# Reading a nanobody interface on methionine sulfoxide reductase

How does a binder grip a surface where oily and charged side chains lie close together? On this bacterial peptide-methionine (R)-S-oxide reductase, the site mixes aromatic rings and cysteines with acidic and basic groups, each with different chemical needs. The binder is a 125-residue nanobody. All structures and binding changes here are a computer model's predictions, not observations.

Target sequence: MKIYRKPSDEVLVKMLDEISYRVTQCNAEEKPFSSIHNRNYNEGIYVDIVTKEPLFSSRCKLFTNCGWPSFSATISDDAVREFTHNICGFKFVEVRSKFGNSHLGHLFNDGPKEAGGMRYCINGAALKFVAKEDLVKEGYGEYLSFFH

Starting nanobody: EVQLVESGGGLVEAGGSLRLSCVASGLTSSINPMAWFRQVPGQEREFVSHISRDGGYTYYADSVKGRFTISRDNAKNAMYLQMNELKPDDTAVYYCAATPEGLPGSIETSRYAFWGQGTQVTVSS

Predicted starting complex, target first:
Amino acid sequence: MKIYRKPSDEVLVKMLDEISYRVTQCNAEEKPFSSIHNRNYNEGIYVDIVTKEPLFSSRCKLFTNCGWPSFSATISDDAVREFTHNICGFKFVEVRSKFGNSHLGHLFNDGPKEAGGMRYCINGAALKFVAKEDLVKEGYGEYLSFFH
Amino acid sequence: EVQLVESGGGLVEAGGSLRLSCVASGLTSSINPMAWFRQVPGQEREFVSHISRDGGYTYYADSVKGRFTISRDNAKNAMYLQMNELKPDDTAVYYCAATPEGLPGSIETSRYAFWGQGTQVTVSS
């Protein structure tokens, strides 16, 4: 069982670029179509840019025209936390990372029915991609079996 | 509590221009992404354009790109759509819409919590 620890805010301010800090720490949203992850077709996993905890697998990547990197499922059942917001009767679901408590994005129920009907719409600024070829050396060897 | 009111629609000849306005009441327009959608009778609402809450990001449907310009004036709680080089295919009821606080603008109607009543734009040939 791996534990991921969140760095201090002082460290985060030095280590993250402005948009990644504002998204993960201040609940900002990146501009649509701005993330390099939108069109990333490579095999690998996506981890929290703050804690490096695993969040999503490329096997669940959705290639939609919504403007943000999207996934049909998390890498594990408990990888994220969901928070329901209700504003004037309109409900929506925010998604945060389990250990870093980073703001990631939102969850919608309009995903492909054959994949469970869900769509995680995630700010790419909150994610770091670890390619399949780098999984073992970066300490993510347990996820290599997803790609066989 | 949050109300959006469109104005500026009307009849115009092809090649002409119109400027639509949307005025928000309540305190959400200065902090909410906003959008324009349009609808022809018997069809679903079609995305036209959206703008971020500070106006720093704009996005357009391919069918209007280069002809329409979205803008906002948060001091007046207003959003605008400048429509140039109008075509008969632009004929529709135009709606302004806003997301709730915390949700970014989208091309998808289901993300918008607040809607205006619409203003008719008719482009004659």

Residues are numbered sequentially along each chain, not by an antibody scheme. Every mutation is in the binder and is judged against the running best, initially the starting nanobody.

## The aromatic patch and the CDR2 edge

Q: Leu103 in CDR3 nestles among the target's Phe90, Phe92, His106 and Phe108. Does Leu103Gln favour or disfavour predicted binding?

A: It disfavours predicted binding and is dropped. The model cannot place the variant reliably, so its contacts are unknown. A polar amide probably suits these rings less well than leucine's hydrocarbon.

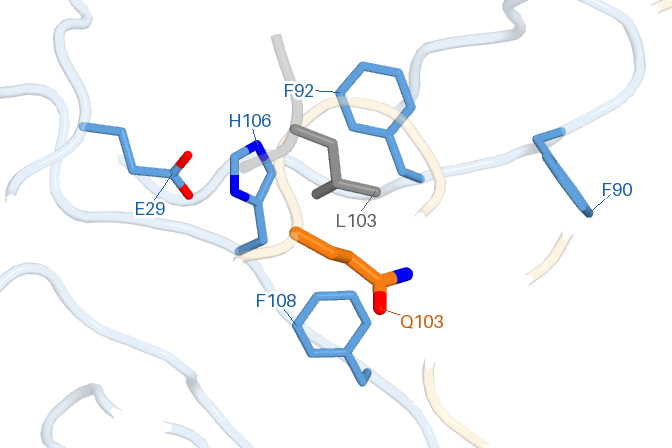
Leu103Gln near target Phe90, Phe92, His106 and Phe108, with the old side chain gray, the new one orange and target residues blue. The close-ups each come from a single predicted structure, whose polar contacts are dashed; the text counts only contacts that most of the models share.

Q: Tyr57 in CDR2 lies against the target's Lys31 and Pro32. Before Tyr57Arg goes on an order sheet, is it expected to hurt binding?

A: Yes, predicted binding suffers, and tyrosine stays. No dependable docking emerges. Arginine removes a ring that can cover proline and may bring positive charge too near the target's lysine.

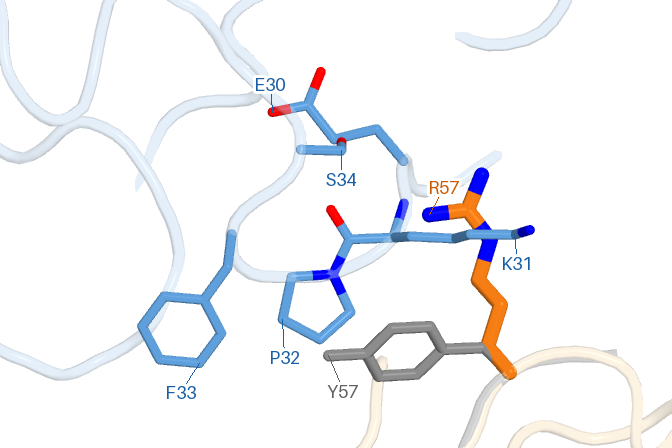
Tyr57Arg overlaid on the earlier design's pose, near target Lys31, Pro32 and Phe33.

## Along CDR3

Q: Glu101 only grazes the target's Ile87 and Phe92. Does Glu101Val improve modelled binding, or is it a liability?

A: It improves modelled binding and joins the running best. Valine grazes the same two residues, so new contacts do not explain the gain. Removing an acid from beside nonpolar groups may be what helps.

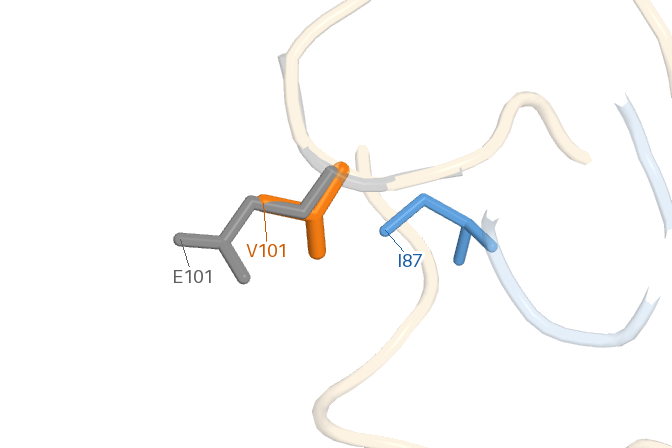
Glu101Val beside target Ile87.

Q: Ser110 in CDR3 brushes the target's Phe90, Phe108, Asp110 and Arg119. Could Ser110Ile boost affinity?

A: Yes, predicted affinity rises greatly, and the mutation is carried forward. Isoleucine settles against target Phe108 and Asp110. Its larger, branched side chain probably buries surface that serine hardly reaches.

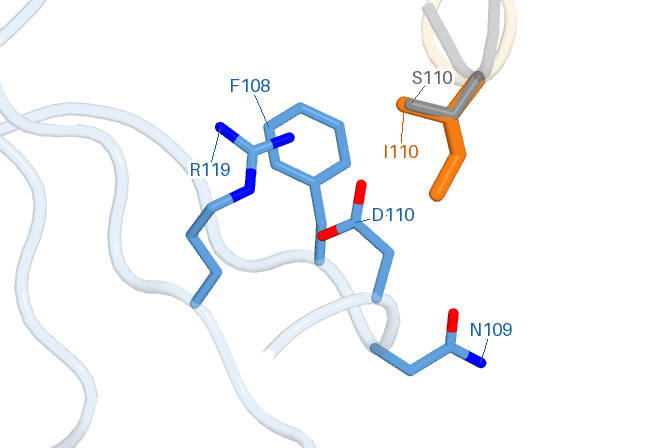
Ser110Ile near target Phe108, Asn109, Asp110 and Arg119.

Q: Phe114, at the end of CDR3, rests on the target's Cys88. Does the Phe114Ile variant retain less affinity than the running best?

A: No, its predicted affinity is about the same, and phenylalanine stays. Isoleucine makes no lasting contact with the target, which suggests that this touch on Cys88 contributes little.

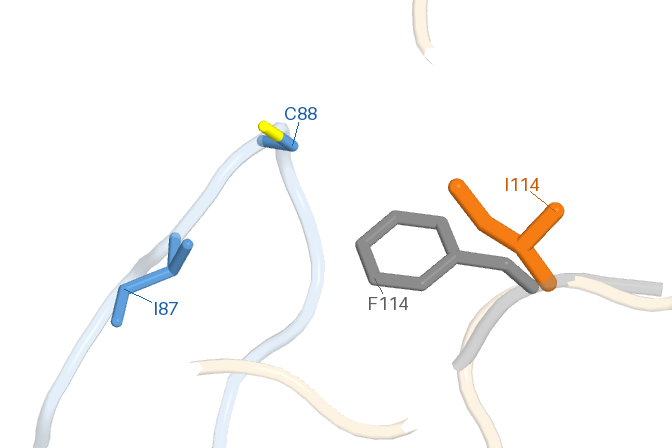
Phe114Ile near target Ile87 and Cys88.

Q: Arg111 in CDR3 now leans on the target's Trp68 and Phe108, close to the like charge of target Arg119. Does Arg111Glu favour or disfavour predicted binding?

A: It strongly disfavours predicted binding and is discarded. Glutamate keeps the Phe108 contact but loses Trp68. Binder Glu108 also loses its salt bridge to target Arg119 and its contact with target Cys66, and binder Ser106 loses a hydrogen bond to the Cys66 backbone. A shorter, acidic side chain probably covers the rings poorly and unsettles the loop, outweighing any relief of repulsion.

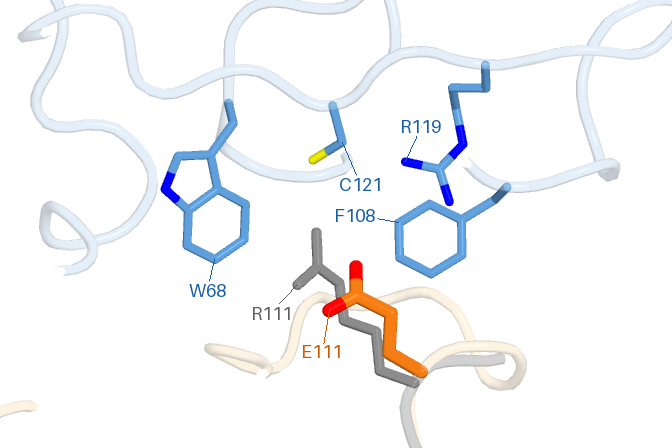
Arg111Glu among target Trp68, Phe108, Arg119 and Cys121.

## CDR1 and the flank of CDR3

Q: Pro33 in the binder's CDR1 has no persistent target contact. Before ordering Pro33Ala, should we expect it to hurt binding?

A: No, it helps predicted binding greatly and enters the running best. Alanine makes no steady contact either, while binder Leu103 loses its contact with target Phe108 and binder Ser106 its hydrogen bond to the target's Cys66 backbone. The contacts do not explain the gain. Releasing proline's backbone constraint might let the loops sit better.

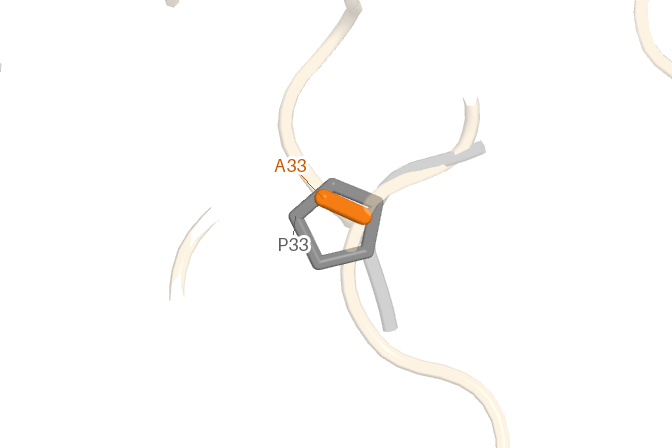
Pro33Ala, with no target residue close enough to draw.

Q: Tyr112 in CDR3 just skims the target's Phe90. Does Tyr112Glu improve modelled binding, or is it a liability?

A: It is a severe liability in the model, which finds no trustworthy arrangement for the complex, so tyrosine is kept. So light a contact hardly explains the loss. The ring may support CDR3 itself, or an acid may be unwelcome near Phe90.

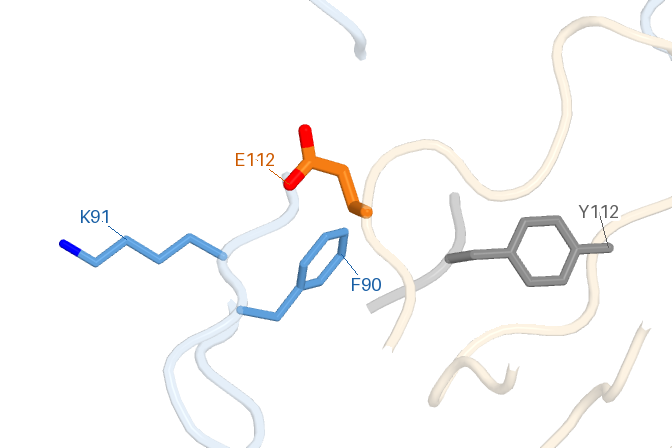
Tyr112Glu overlaid on the earlier design's pose, near target Phe90 and Lys91.

## The CDR3 loop and its partners

Q: The binder's Ile110 presses against the target's Phe108 and Asp110. Could the reversion Ile110Ser boost affinity?

A: No, it reduces predicted affinity, and isoleucine stays. Serine makes only glancing contact with target Phe90, Asp110 and Arg119. The comparison supports the value of covering target Phe108, now with alanine at binder position 33.

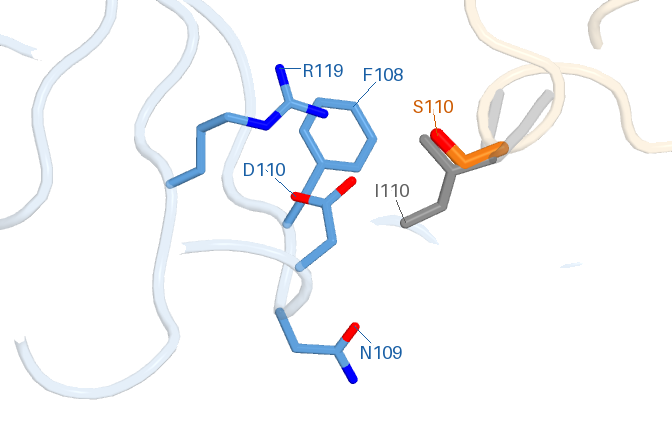
Ile110Ser near target Phe108, Asn109, Asp110 and Arg119.

Q: Gly102 hydrogen-bonds through its backbone to the target's His106. Does the Gly102Tyr variant retain less affinity than the running best?

A: Yes, far less by prediction, and it is set aside. Its placement is too uncertain to read contacts from. Glycine probably permits a close approach or backbone shape that a bulky ring cannot.

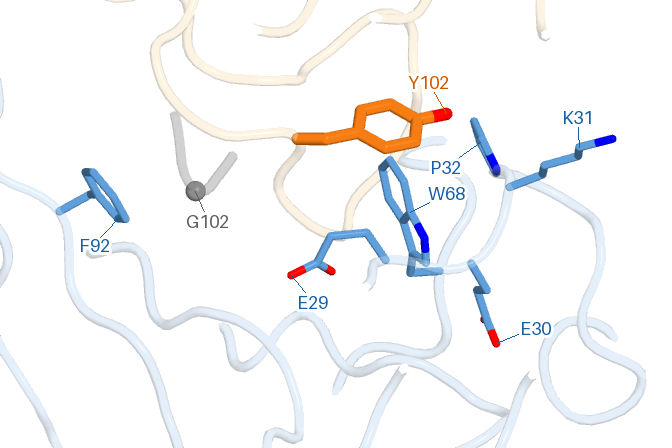
Gly102Tyr overlaid on the earlier design's pose, near target Glu29, Pro32, Trp68 and Phe92.

Q: The binder's Glu108 touches target Cys66 and forms a salt bridge with target Arg119, though it lies near the like-charged target Asp110. Does Glu108Trp favour or disfavour predicted binding?

A: It heavily disfavours predicted binding, so glutamate remains. The model settles on no convincing complex. Tryptophan cannot form the salt bridge and adds considerable bulk, and either could account for the loss.

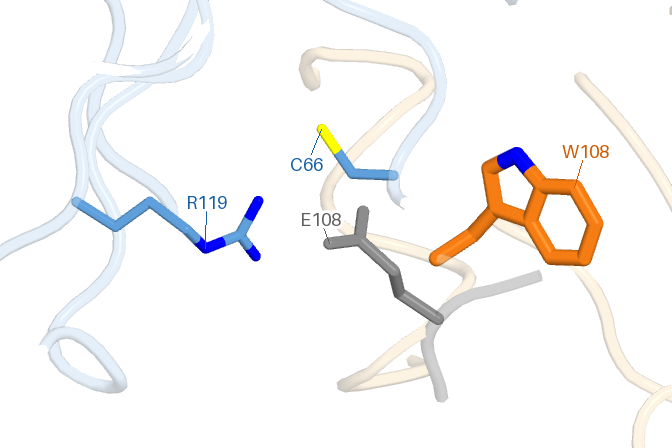
Glu108Trp overlaid on the earlier design's pose, near target Cys66 and Arg119.

## Contacts around the site

Q: Ile107 in CDR3 sits against the target's Asn65. Before Ile107Arg is ordered, is it expected to hurt binding?

A: No, it is essentially neutral in the prediction, and the running best is unchanged. Arginine also meets Asn65. The position may be exposed enough for a carbon chain to make the contact while the charge stays in water.

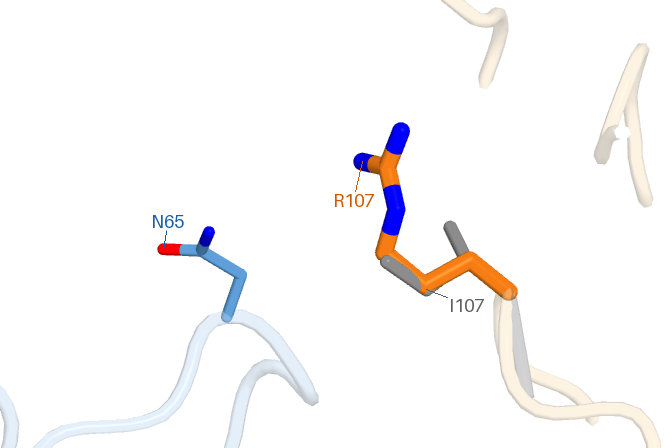
Ile107Arg beside target Asn65.

Q: Leu27 in CDR1 contacts the target's Cys88. Does Leu27Ile improve modelled binding, or is it a liability?

A: Neither; modelled binding is about level, and leucine stays. Isoleucine only just reaches Cys88. As at binder position 114, loosening contact with this cysteine seems to cost little.

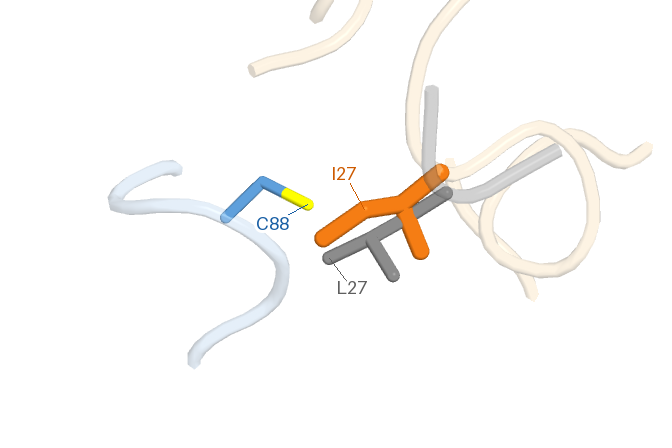
Leu27Ile beside target Cys88.

Q: Val101 now rests against the target's Ile87. Could Val101Arg boost affinity?

A: No, predicted affinity stays roughly level, and valine is retained. Arginine lightly touches target Ile87 and Phe92. Since a positive side chain does as well as valine, the earlier gain probably came more from losing glutamate than from adding hydrophobic contact.

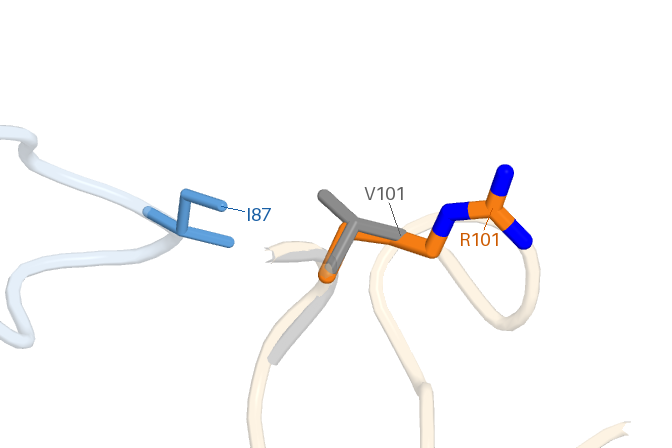
Val101Arg beside target Ile87.

## Ring contacts in CDR3 and CDR2

Q: Arg111 still lies against the target's Trp68 and Phe108, near target Arg119. Does the Arg111Tyr variant retain less affinity than the running best?

A: No, it is predicted to retain about the same, and arginine stays. Tyrosine contacts both rings, so positive charge appears dispensable here. Arginine and tyrosine each offer a large, flat group that reaches Trp68, which glutamate fails to do.

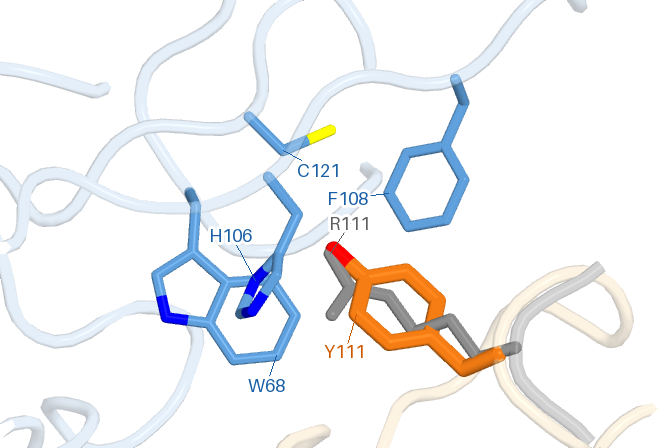
Arg111Tyr among target Trp68, His106, Phe108 and Cys121.

Q: Tyr57 continues to cover the target's Lys31 and Pro32. Does Tyr57Trp favour or disfavour predicted binding?

A: It does neither in the model, and tyrosine is kept. Tryptophan covers the same pair. Taken with the arginine variant, this suggests that an uncharged aromatic face matters more than its exact size.

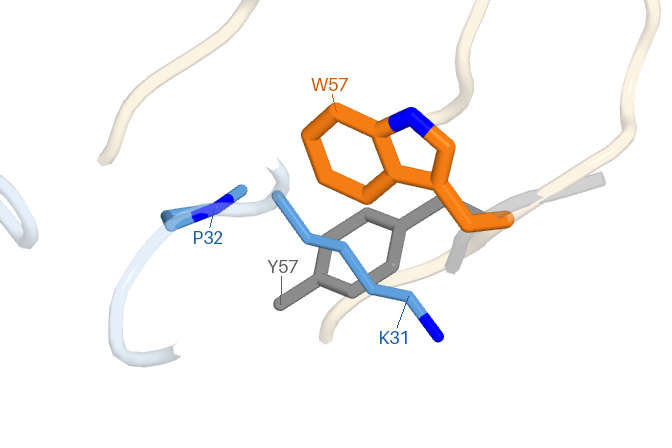
Tyr57Trp against target Lys31 and Pro32.

Q: Ala113 in CDR3 sits on the target's Phe90. Before Ala113Pro goes on the order sheet, is it expected to hurt binding?

A: Yes, predicted binding suffers, and alanine stays. Proline keeps the Phe90 contact, and binder Arg111 is no longer close to target Arg119. Neither fact explains the loss, though proline's rigid backbone and missing amide hydrogen may distort the loop.

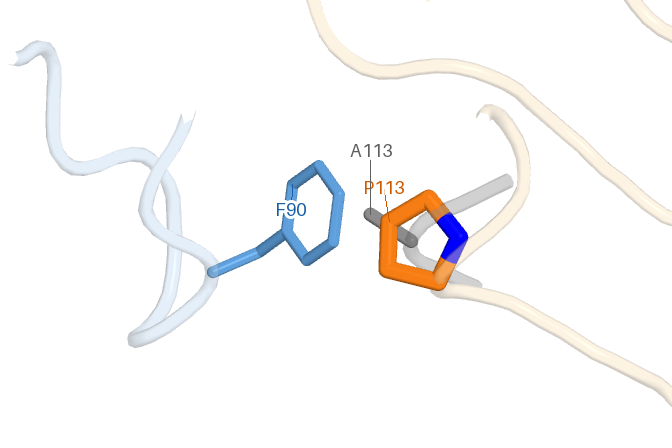
Ala113Pro beside target Phe90.

## What this target wants from a binder

The best design overall carries Pro33Ala+Glu101Val+Ser110Ile. It is predicted to bind far better than the starting nanobody, with a confidently modelled interface.

Final nanobody: EVQLVESGGGLVEAGGSLRLSCVASGLTSSINAMAWFRQVPGQEREFVSHISRDGGYTYYADSVKGRFTISRDNAKNAMYLQMNELKPDDTAVYYCAATPVGLPGSIETIRYAFWGQGTQVTVSS

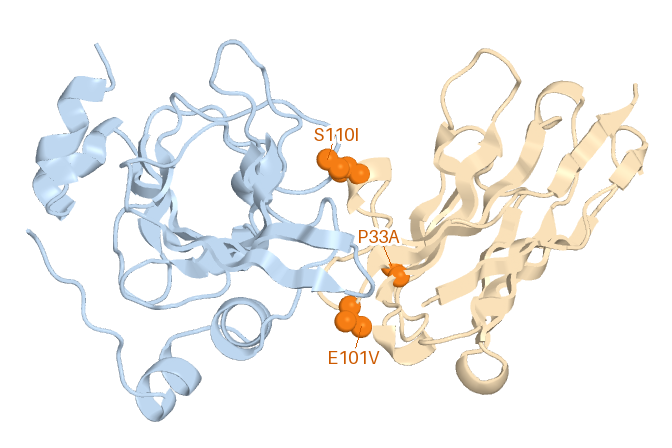
The whole final complex, with the target pale blue, the binder pale orange and side chains that differ from the start as orange spheres.

The predictions favour a CDR3 that covers the target's aromatic residues. That means leucine at binder position 103 against target Phe92 and His106, isoleucine at 110 against target Phe108, and arginine or tyrosine at 111 across target Trp68 and Phe108. They also favour keeping binder Gly102 for its backbone bond to target His106 and binder Glu108 for its salt bridge to target Arg119.

In CDR2, position 57 does best with an aromatic ring over target Lys31 and Pro32. Binder Ala33 and Tyr112 are favoured despite making little or no direct contact. Binder positions 27, 107 and 114 tolerate the substitutions tried, and 101 accepts valine or arginine. Other contacts, including those of binder Tyr59, Pro100 and Pro104, remain untested by mutation.

In the binder, the predictions argue against glutamate at 101, 111 or 112, glutamine at 103, serine at 110, arginine at 57, bulky rings at 102 or 108, and proline at 33 or 113.